# Side-chain choices in a minibinder against rhamnulokinase

This site on an actinomycete rhamnulokinase poses a mixed chemical problem. A binder must satisfy the backbone hydrogen bonds of a strand edge while covering nonpolar patches on nearby helices and loops, with charged groups close at hand.

Target sequence: MRAWGDPDLGELLLAAARVPALRSVVDAGDAGFLAPGRMPERIAEACRASGQPVPETPAEVTRCILDSLALAHRAAVGEAQRLAGHPVDVVHVVGGGTRNALLCQLTADACGLPVVAGPTEAAALGNVLVQARAHGLVGDLAGMRRLVARTQSLTRYEPRGDPARWQGGAARLAHR

Starting binder, 68 residues: SAAERVLDLLERLRPGEFVFDSLDDFTDEDAEELAANPDIEVSESDGNLYFIRDGRVYVIPAPTRLAE

Here is the predicted structure of the unmutated complex.
Amino acid sequence: MRAWGDPDLGELLLAAARVPALRSVVDAGDAGFLAPGRMPERIAEACRASGQPVPETPAEVTRCILDSLALAHRAAVGEAQRLAGHPVDVVHVVGGGTRNALLCQLTADACGLPVVAGPTEAAALGNVLVQARAHGLVGDLAGMRRLVARTQSLTRYEPRGDPARWQGGAARLAHR
Amino acid sequence: SAAERVLDLLERLRPGEFVFDSLDDFTDEDAEELAANPDIEVSESDGNLYFIRDGRVYVIPAPTRLAE
């Protein structure tokens, strides 16, 4: 996965945020998206086949991609709840995805759950133990977790808007 | 190893926590190591790998060029 911190990508993401939400969505798991190259054209073909507006500008293509990835994350959370037999209360995003604030926010909106973007707790906890000795927090897991939140690059996204909108987007992928 | 990192995190998470992680260094051997652990339930759905322990879920997403 490419790093999302590229400055040119930042301007594109700002423009994508102004595109209407869920204008067009595609199935991120479709085999047609496994091969490299010509991705905007493949997206356009999928939109035409499903009767959705075709993204034409880079911002429209980007928004379609981000809305589609957020829907895939929503489906994965739903599957995880079914497989685990337990409700999911929070979604952690780690690695390269942490730099895409719009995707993290859209993921929170699509899942109806808070999203926390940042390093894995295991990696962060090792760093915290050194700092916890200096602050007298050793032996307090809750205190150590709070220290991690203060000292590590963690960003929390709260879900926004009407979750029924995302149900409509998901239905479009199920009934193509 | 990536498997050791996943196991350590699953032990430290609380029930209801879901982790979505695109590990670049995750191998078939890592998946087999996790699957051999009797405390880890492994499932595959739509190309995603789900590693589950006592209400905690770690997900390795399906590859897609769309995210690029």

All structures and binding effects described here are computed predictions, with no laboratory measurement behind them. Each mutant is made from, and compared with, the incumbent, meaning the best design so far. Target residues are labelled as such, and all others belong to the binder.

1. Does Val19Ala with Gly55Ala help or harm predicted binding? Val19, in the first strand, rests against target His92, and loop residue Gly55 grazes target His86.

Result: It harms. The mutant cannot be placed reliably on the target. Alanine may weaken the strand or strain the loop, but neither effect is isolated.

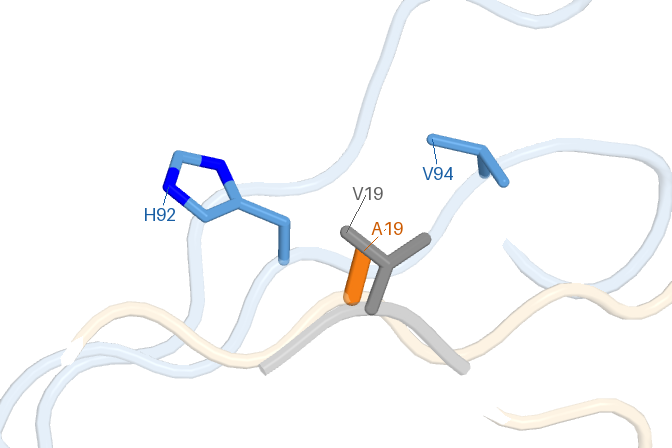
Val19Ala beside target His92 and Val94, with the old side chain gray, the new one orange and target residues blue. Each close-up shows one of several predicted models, with close polar atoms joined by dashes; the text goes by what most predictions agree on, which may be fewer bonds.

2. Is the Phe18Val, Ser22Tyr mutant predicted to retain less affinity than the incumbent? Phe18, in the first strand, contacts target Ala76, Val77, Ala80, Val88 and Val91. Ser22, just past that strand, hardly reaches target Val94.

Result: No, it is predicted to hold far more, and becomes the incumbent. Val18 keeps the backbone pairing and the contacts with target Val88 and Val91. Tyr22 hydrogen-bonds to target His73 and extends the pairing to target Val94 and Gly96. That extension plausibly contributes, though the substitutions are not tested separately.

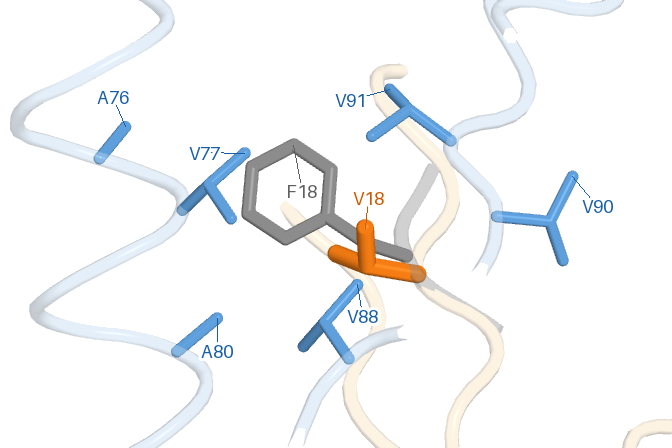
Phe18Val among target Ala76, Val77, Ala80, Val88 and Val91.

3. Does Phe20Trp with Val57Arg gain or lose predicted affinity? Phe20, in the first strand, sits against target His73, Ala76, Val77 and Val91. Val57, in the fourth, meets target Ala80 and Ala84.

Result: It loses predicted affinity. Trp20 hydrogen-bonds to target His73 but leaves target Val77 and Val91, while Arg57 bonds to the backbone of target His86 and Pro87. The indole may be too bulky to seat well.

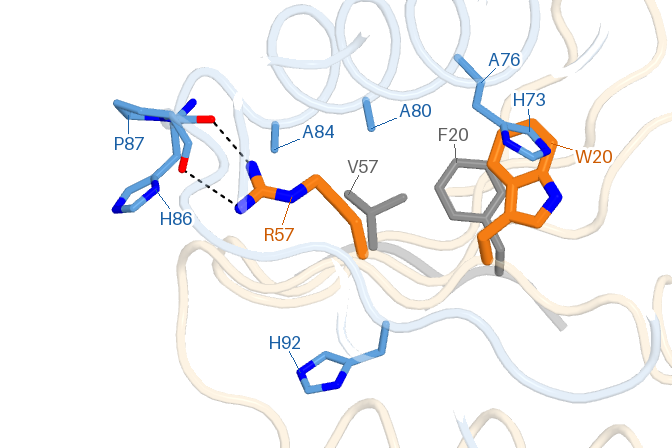
Phe20Trp and Val57Arg with target His73, Ala76, Ala80, Ala84, His86 and Pro87.

4. Do Arg14Ile and Tyr50Lys help or harm modelled binding? Loop residue Arg14 forms a salt bridge with target Asp89, and Tyr50, in the third strand, covers target Glu79 and Leu83.

Result: They harm it greatly, and the binder shifts position. Ile14 loses the salt bridge. Lys50 makes one with target Glu79 but leaves target Leu83, so an exposed charge pair may be a poor exchange for aromatic cover.

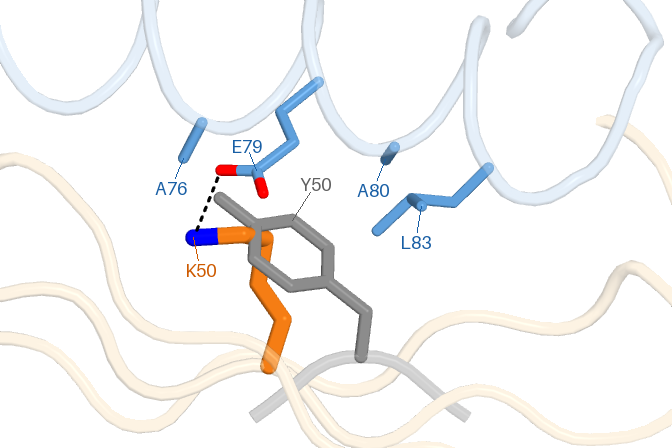
Tyr50Lys beside target Ala76, Glu79, Ala80 and Leu83.

5. Is Asp21Met expected to retain less affinity than the incumbent? Asp21 ends the first strand, against target Val94.

Result: Yes, far less is expected. Met21 still touches target Val94, but Tyr22 loses its packing against target Gly96, and Leu23 leaves target Val94. Aspartate may help shape the following loop, though these changes hardly explain so large a drop.

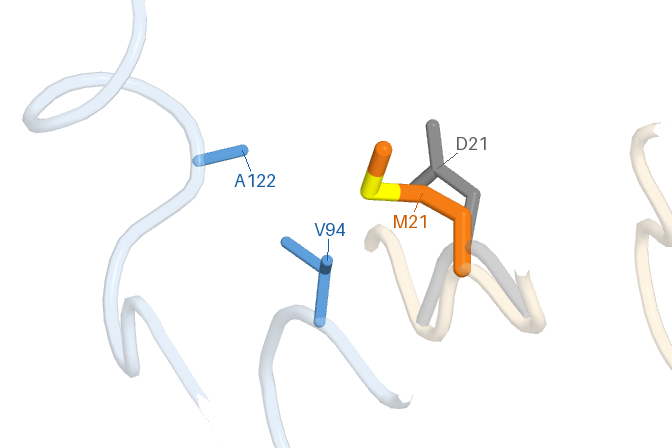
Asp21Met with target Val94 and Ala122.

6. Does Arg14Ile with Ser45Asn gain or lose computed affinity? Arg14 contacts target Asp89 and Leu141, and Ser45, in the second strand, touches target Glu79.

Result: Computed affinity falls. Ile14 meets target Gly139 instead, Asn45 stays on target Glu79, and Glu17 loses its salt bridge with target Arg145. Both Ile14 mutants lose that bridge, which casts suspicion on isoleucine without isolating it.

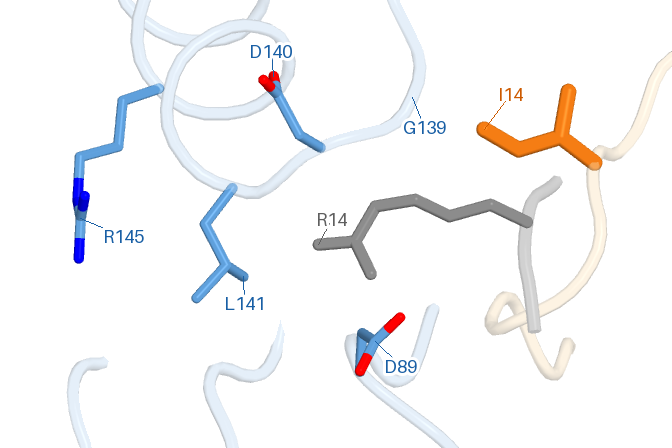
Arg14Ile near target Asp89, Gly139, Leu141 and Arg145.

7. Does Arg14Gly help or harm predicted binding? Arg14 pairs with target Asp89 but also lies near the positive charge of target Arg145.

Result: Neither, really, and the incumbent stays. Gly14 only brushes target Leu141. Losing an attraction and a repulsion together may roughly cancel out.

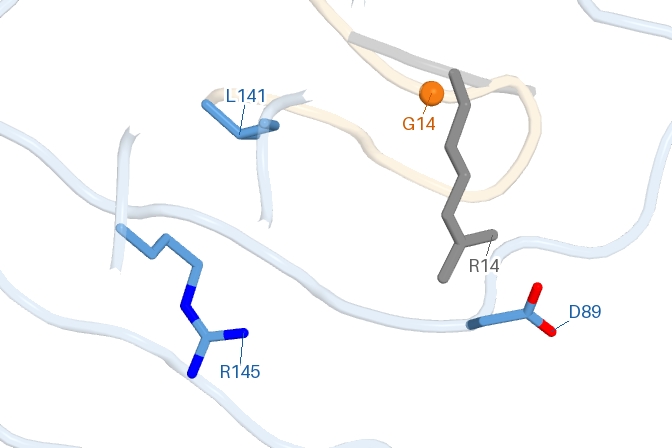
Arg14Gly near target Asp89, Leu141 and Arg145.

8. Does the Val18Asn, Leu23Tyr mutant retain less modelled affinity? Val18 touches target Val88 and Val91, and loop residue Leu23 lies among target Val94, Gly95, Glu121 and Ala122.

Result: Yes, far less, and no dependable bound arrangement is predicted. Burying a polar amide among valines could be costly, as could crowding a ring into the leucine's space.

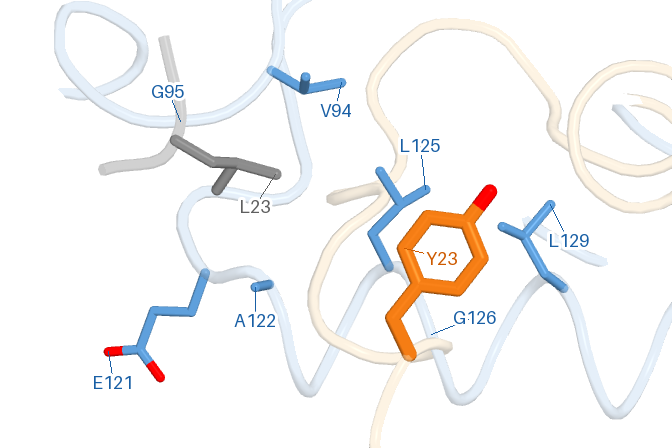
Leu23Tyr, overlaid on the incumbent's pose, with target Val94, Gly95, Glu121 and Ala122.

9. Does Gly16Ser with Ile52Glu gain or lose predicted affinity? Loop residue Gly16 makes backbone hydrogen bonds with target Asp89 and Val90, and Ile52, in the third strand, leans on target Leu83.

Result: Neither; predicted affinity is about unchanged, and the incumbent stays. Ser16 adds a hydrogen bond to target Asp89, while Glu52 nearly loses target Leu83. A gain may offset a loss, or both may matter little.

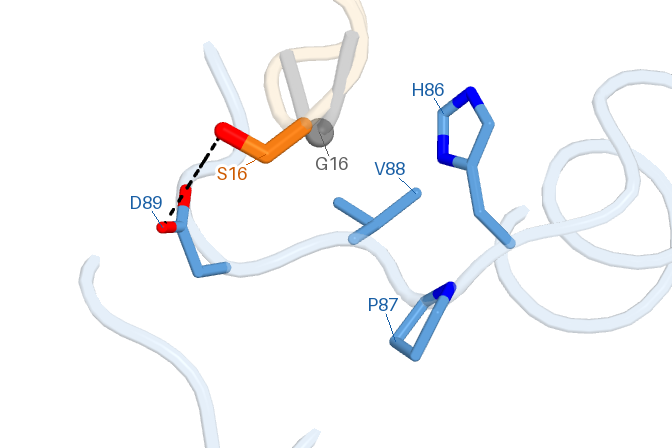
Gly16Ser beside target His86, Pro87, Val88 and Asp89.

10. Do Asp8Ala and Phe20Tyr help or harm computed binding? Asp8, in the first helix, forms a salt bridge with target Arg133, and Phe20 reaches target Val77 and Val91.

Result: They harm it greatly. The bridge disappears, and Tyr20 keeps target His73 and Ala76 but loses both valines. Its hydroxyl probably suits that nonpolar recess poorly, although Ala8 may share the blame.

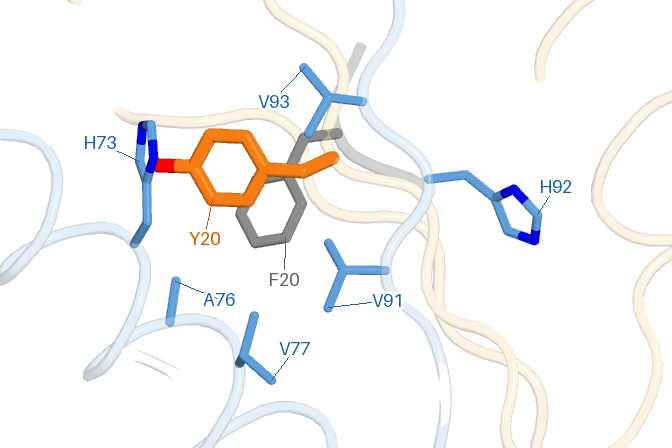
Phe20Tyr among target His73, Ala76, Val77 and Val91.

11. Is the Arg5Tyr, Val19Leu mutant predicted to retain less affinity? Arg5, in the first helix, touches target Leu125, and Val19 touches target His92.

Result: Yes, it is predicted to retain less. Tyr5 moves onto target Gly126 and Leu129, and Leu19 adds target Val94. These contacts do not explain the loss.

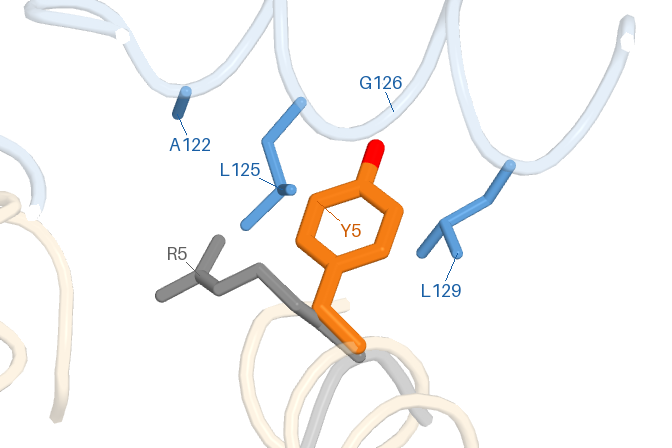
Arg5Tyr beside target Ala122, Leu125, Gly126 and Leu129.

12. Does Phe20Tyr with Asp25Met gain or lose modelled affinity? Phe20 lies between the target's helix and strand, reaching target Val77 and Val91, while loop residue Asp25 skims target Ala122.

Result: It loses modelled affinity. Met25 finds no lasting partner, and Tyr20 again gives up both valines. The repetition strengthens the inference that the hydroxyl is unwelcome.

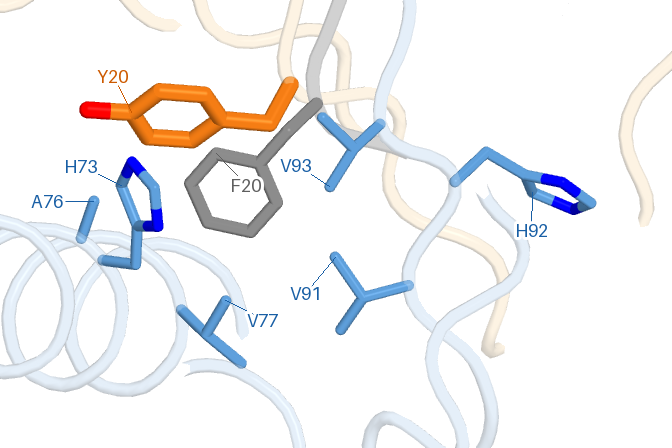
Phe20Tyr with target His73, Ala76, Val77 and Val91.

13. Do Ser43Ile and Glu68Gln help or harm predicted binding? Ser43, in the second strand, touches target Leu83, and terminal Glu68 forms a salt bridge with target Arg2.

Result: They help, and this mutant becomes the incumbent. Binder Ile43 stays on target Leu83, Ser45 gains a hydrogen bond to target Glu79, and Gln68 gives up the bridge. A better nonpolar match to the leucine is a plausible cause, but neither substitution is tested alone.

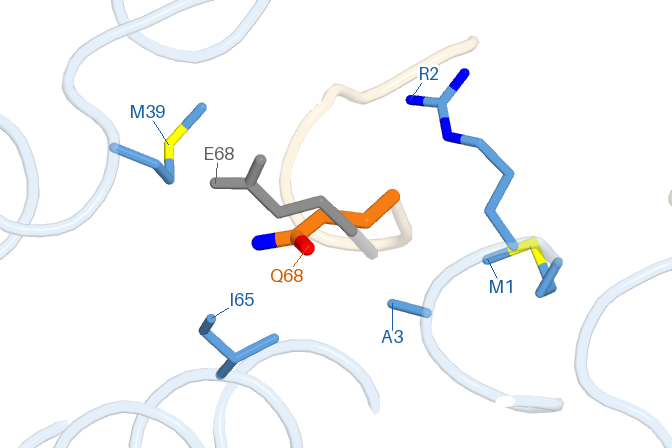
Glu68Gln near target Met1, Arg2, Ala3, Met39 and Ile65.

14. Does Phe20Ile retain less computed affinity than the incumbent? Phe20 still contacts target His73, Ala76, Val77 and Val91.

Result: No, it is computed to hold more, and is carried forward. Ile20 keeps target His73, target Val91 and the backbone pairing, while Val18 gains target Ala80 and Val19 gains target Val94. A compact, strand-favoring side chain probably lets the strand settle better. Unlike tryptophan and tyrosine, it also preserves the contact with target Val91.

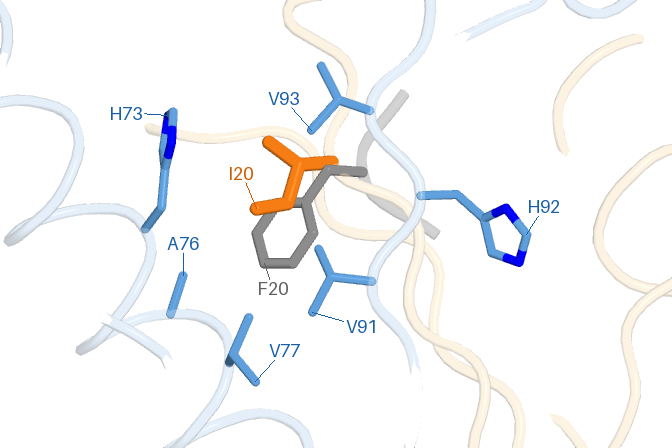
Phe20Ile among target His73, Ala76, Val77 and Val91.

15. Does Arg14Gly with Pro63Leu gain or lose predicted affinity? Arg14 now lies against target Arg145, and Pro63, in the binder's tail, rests on target Leu34.

Result: Predicted affinity falls steeply, and the binder shifts. Gly14 makes no stable contact, and Leu63 only grazes target Ala28 and Leu69. Arg14Gly alone is neutral in an earlier background, so losing proline is the likelier cause.

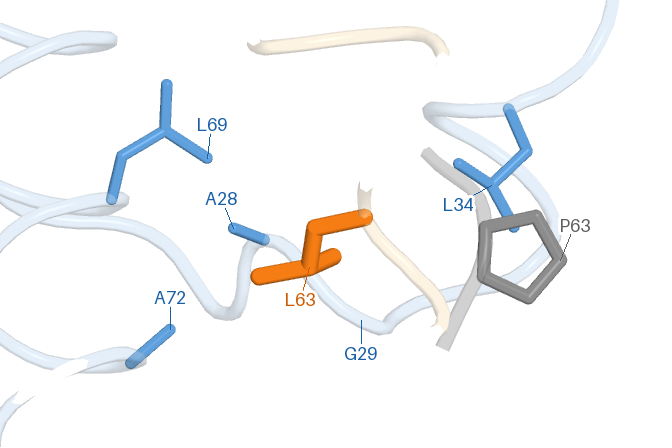
Pro63Leu near target Ala28, Leu34 and Leu69.

16. Do Ile43Val and Pro63Leu help or harm modelled binding? Binder Ile43 contacts target Leu83, and Pro63 contacts target Leu34.

Result: They harm it greatly. Val43 keeps its partner, but Leu63 scarcely reaches target Leu34, and Arg65 stops packing against it. Both Leu63 mutants fare badly, suggesting that proline's rigid ring positions the tail.

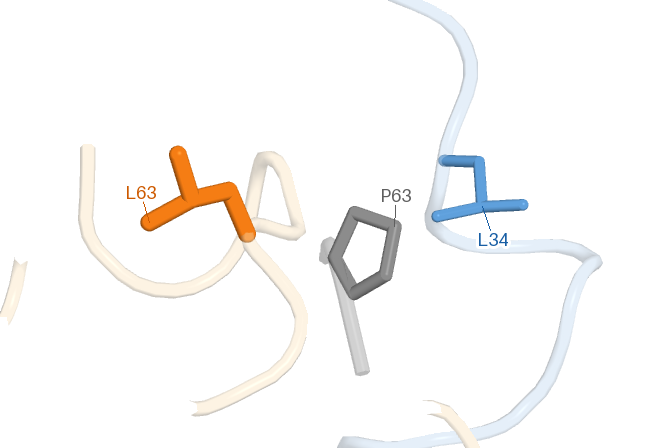
Pro63Leu beside target Leu34.

17. Is Arg65Gln expected to retain less affinity? Arg65, in the tail, hydrogen-bonds to the backbone of target Phe33 and Leu34 and lies along target Pro36 and Met39.

Result: No, about the same is expected, and the incumbent stays. Gln65 loses target Leu34 and gains target Ala35, keeping the other contacts. Backbone bonding and side-chain packing seem to matter more here than charge.

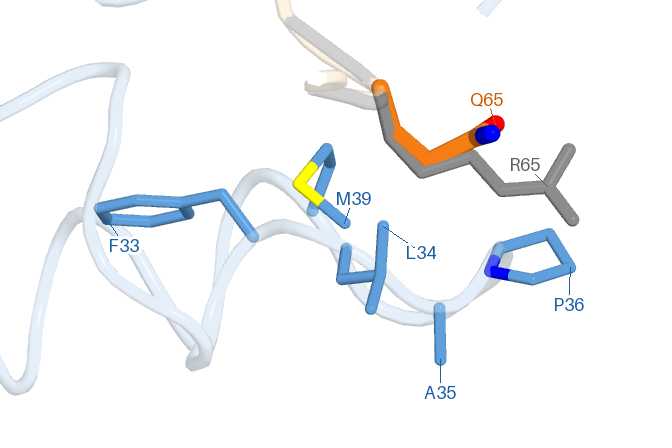
Arg65Gln along target Phe33, Leu34, Ala35, Pro36 and Met39.

The best design overall is mutant 14, which carries Phe18Val, Phe20Ile, Ser22Tyr, Ser43Ile and Glu68Gln. It ranks far above the start, and its interface is predicted with confidence.

Final sequence: SAAERVLDLLERLRPGEVVIDYLDDFTDEDAEELAANPDIEVIESDGNLYFIRDGRVYVIPAPTRLAQ

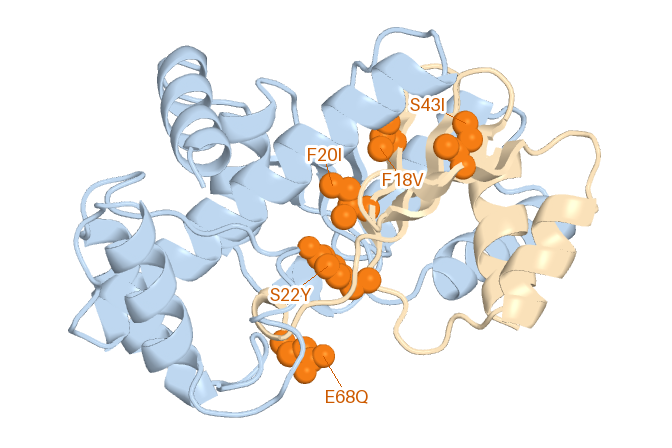
The final complex, with the target pale blue, the binder pale orange and side chains that differ from the start as orange spheres.

The predictions favor a binder whose residues 16 to 20 pair, backbone to backbone, with the target from Asp89 to Val94. They favor compact, branched nonpolar side chains at 18 and 20, with the clearest evidence for Ile20, followed by Asp21 and by Tyr22 against target His73. Binder Ile43, Tyr50, Ile52 and Val57 cover the target helix around Ala80 and Leu83. In the tail, Pro63 rests on target Leu34, and Leu66, which is never varied, fills a nonpolar patch around target Phe33 and Met39.

The arginines at 14 and 65 appear replaceable by glycine and glutamine, respectively. The predictions disfavor methionine at 21 and, on the weaker evidence of paired substitutions, tyrosine or tryptophan at 20, asparagine at 18, isoleucine at 14, lysine at 50 and leucine at 63.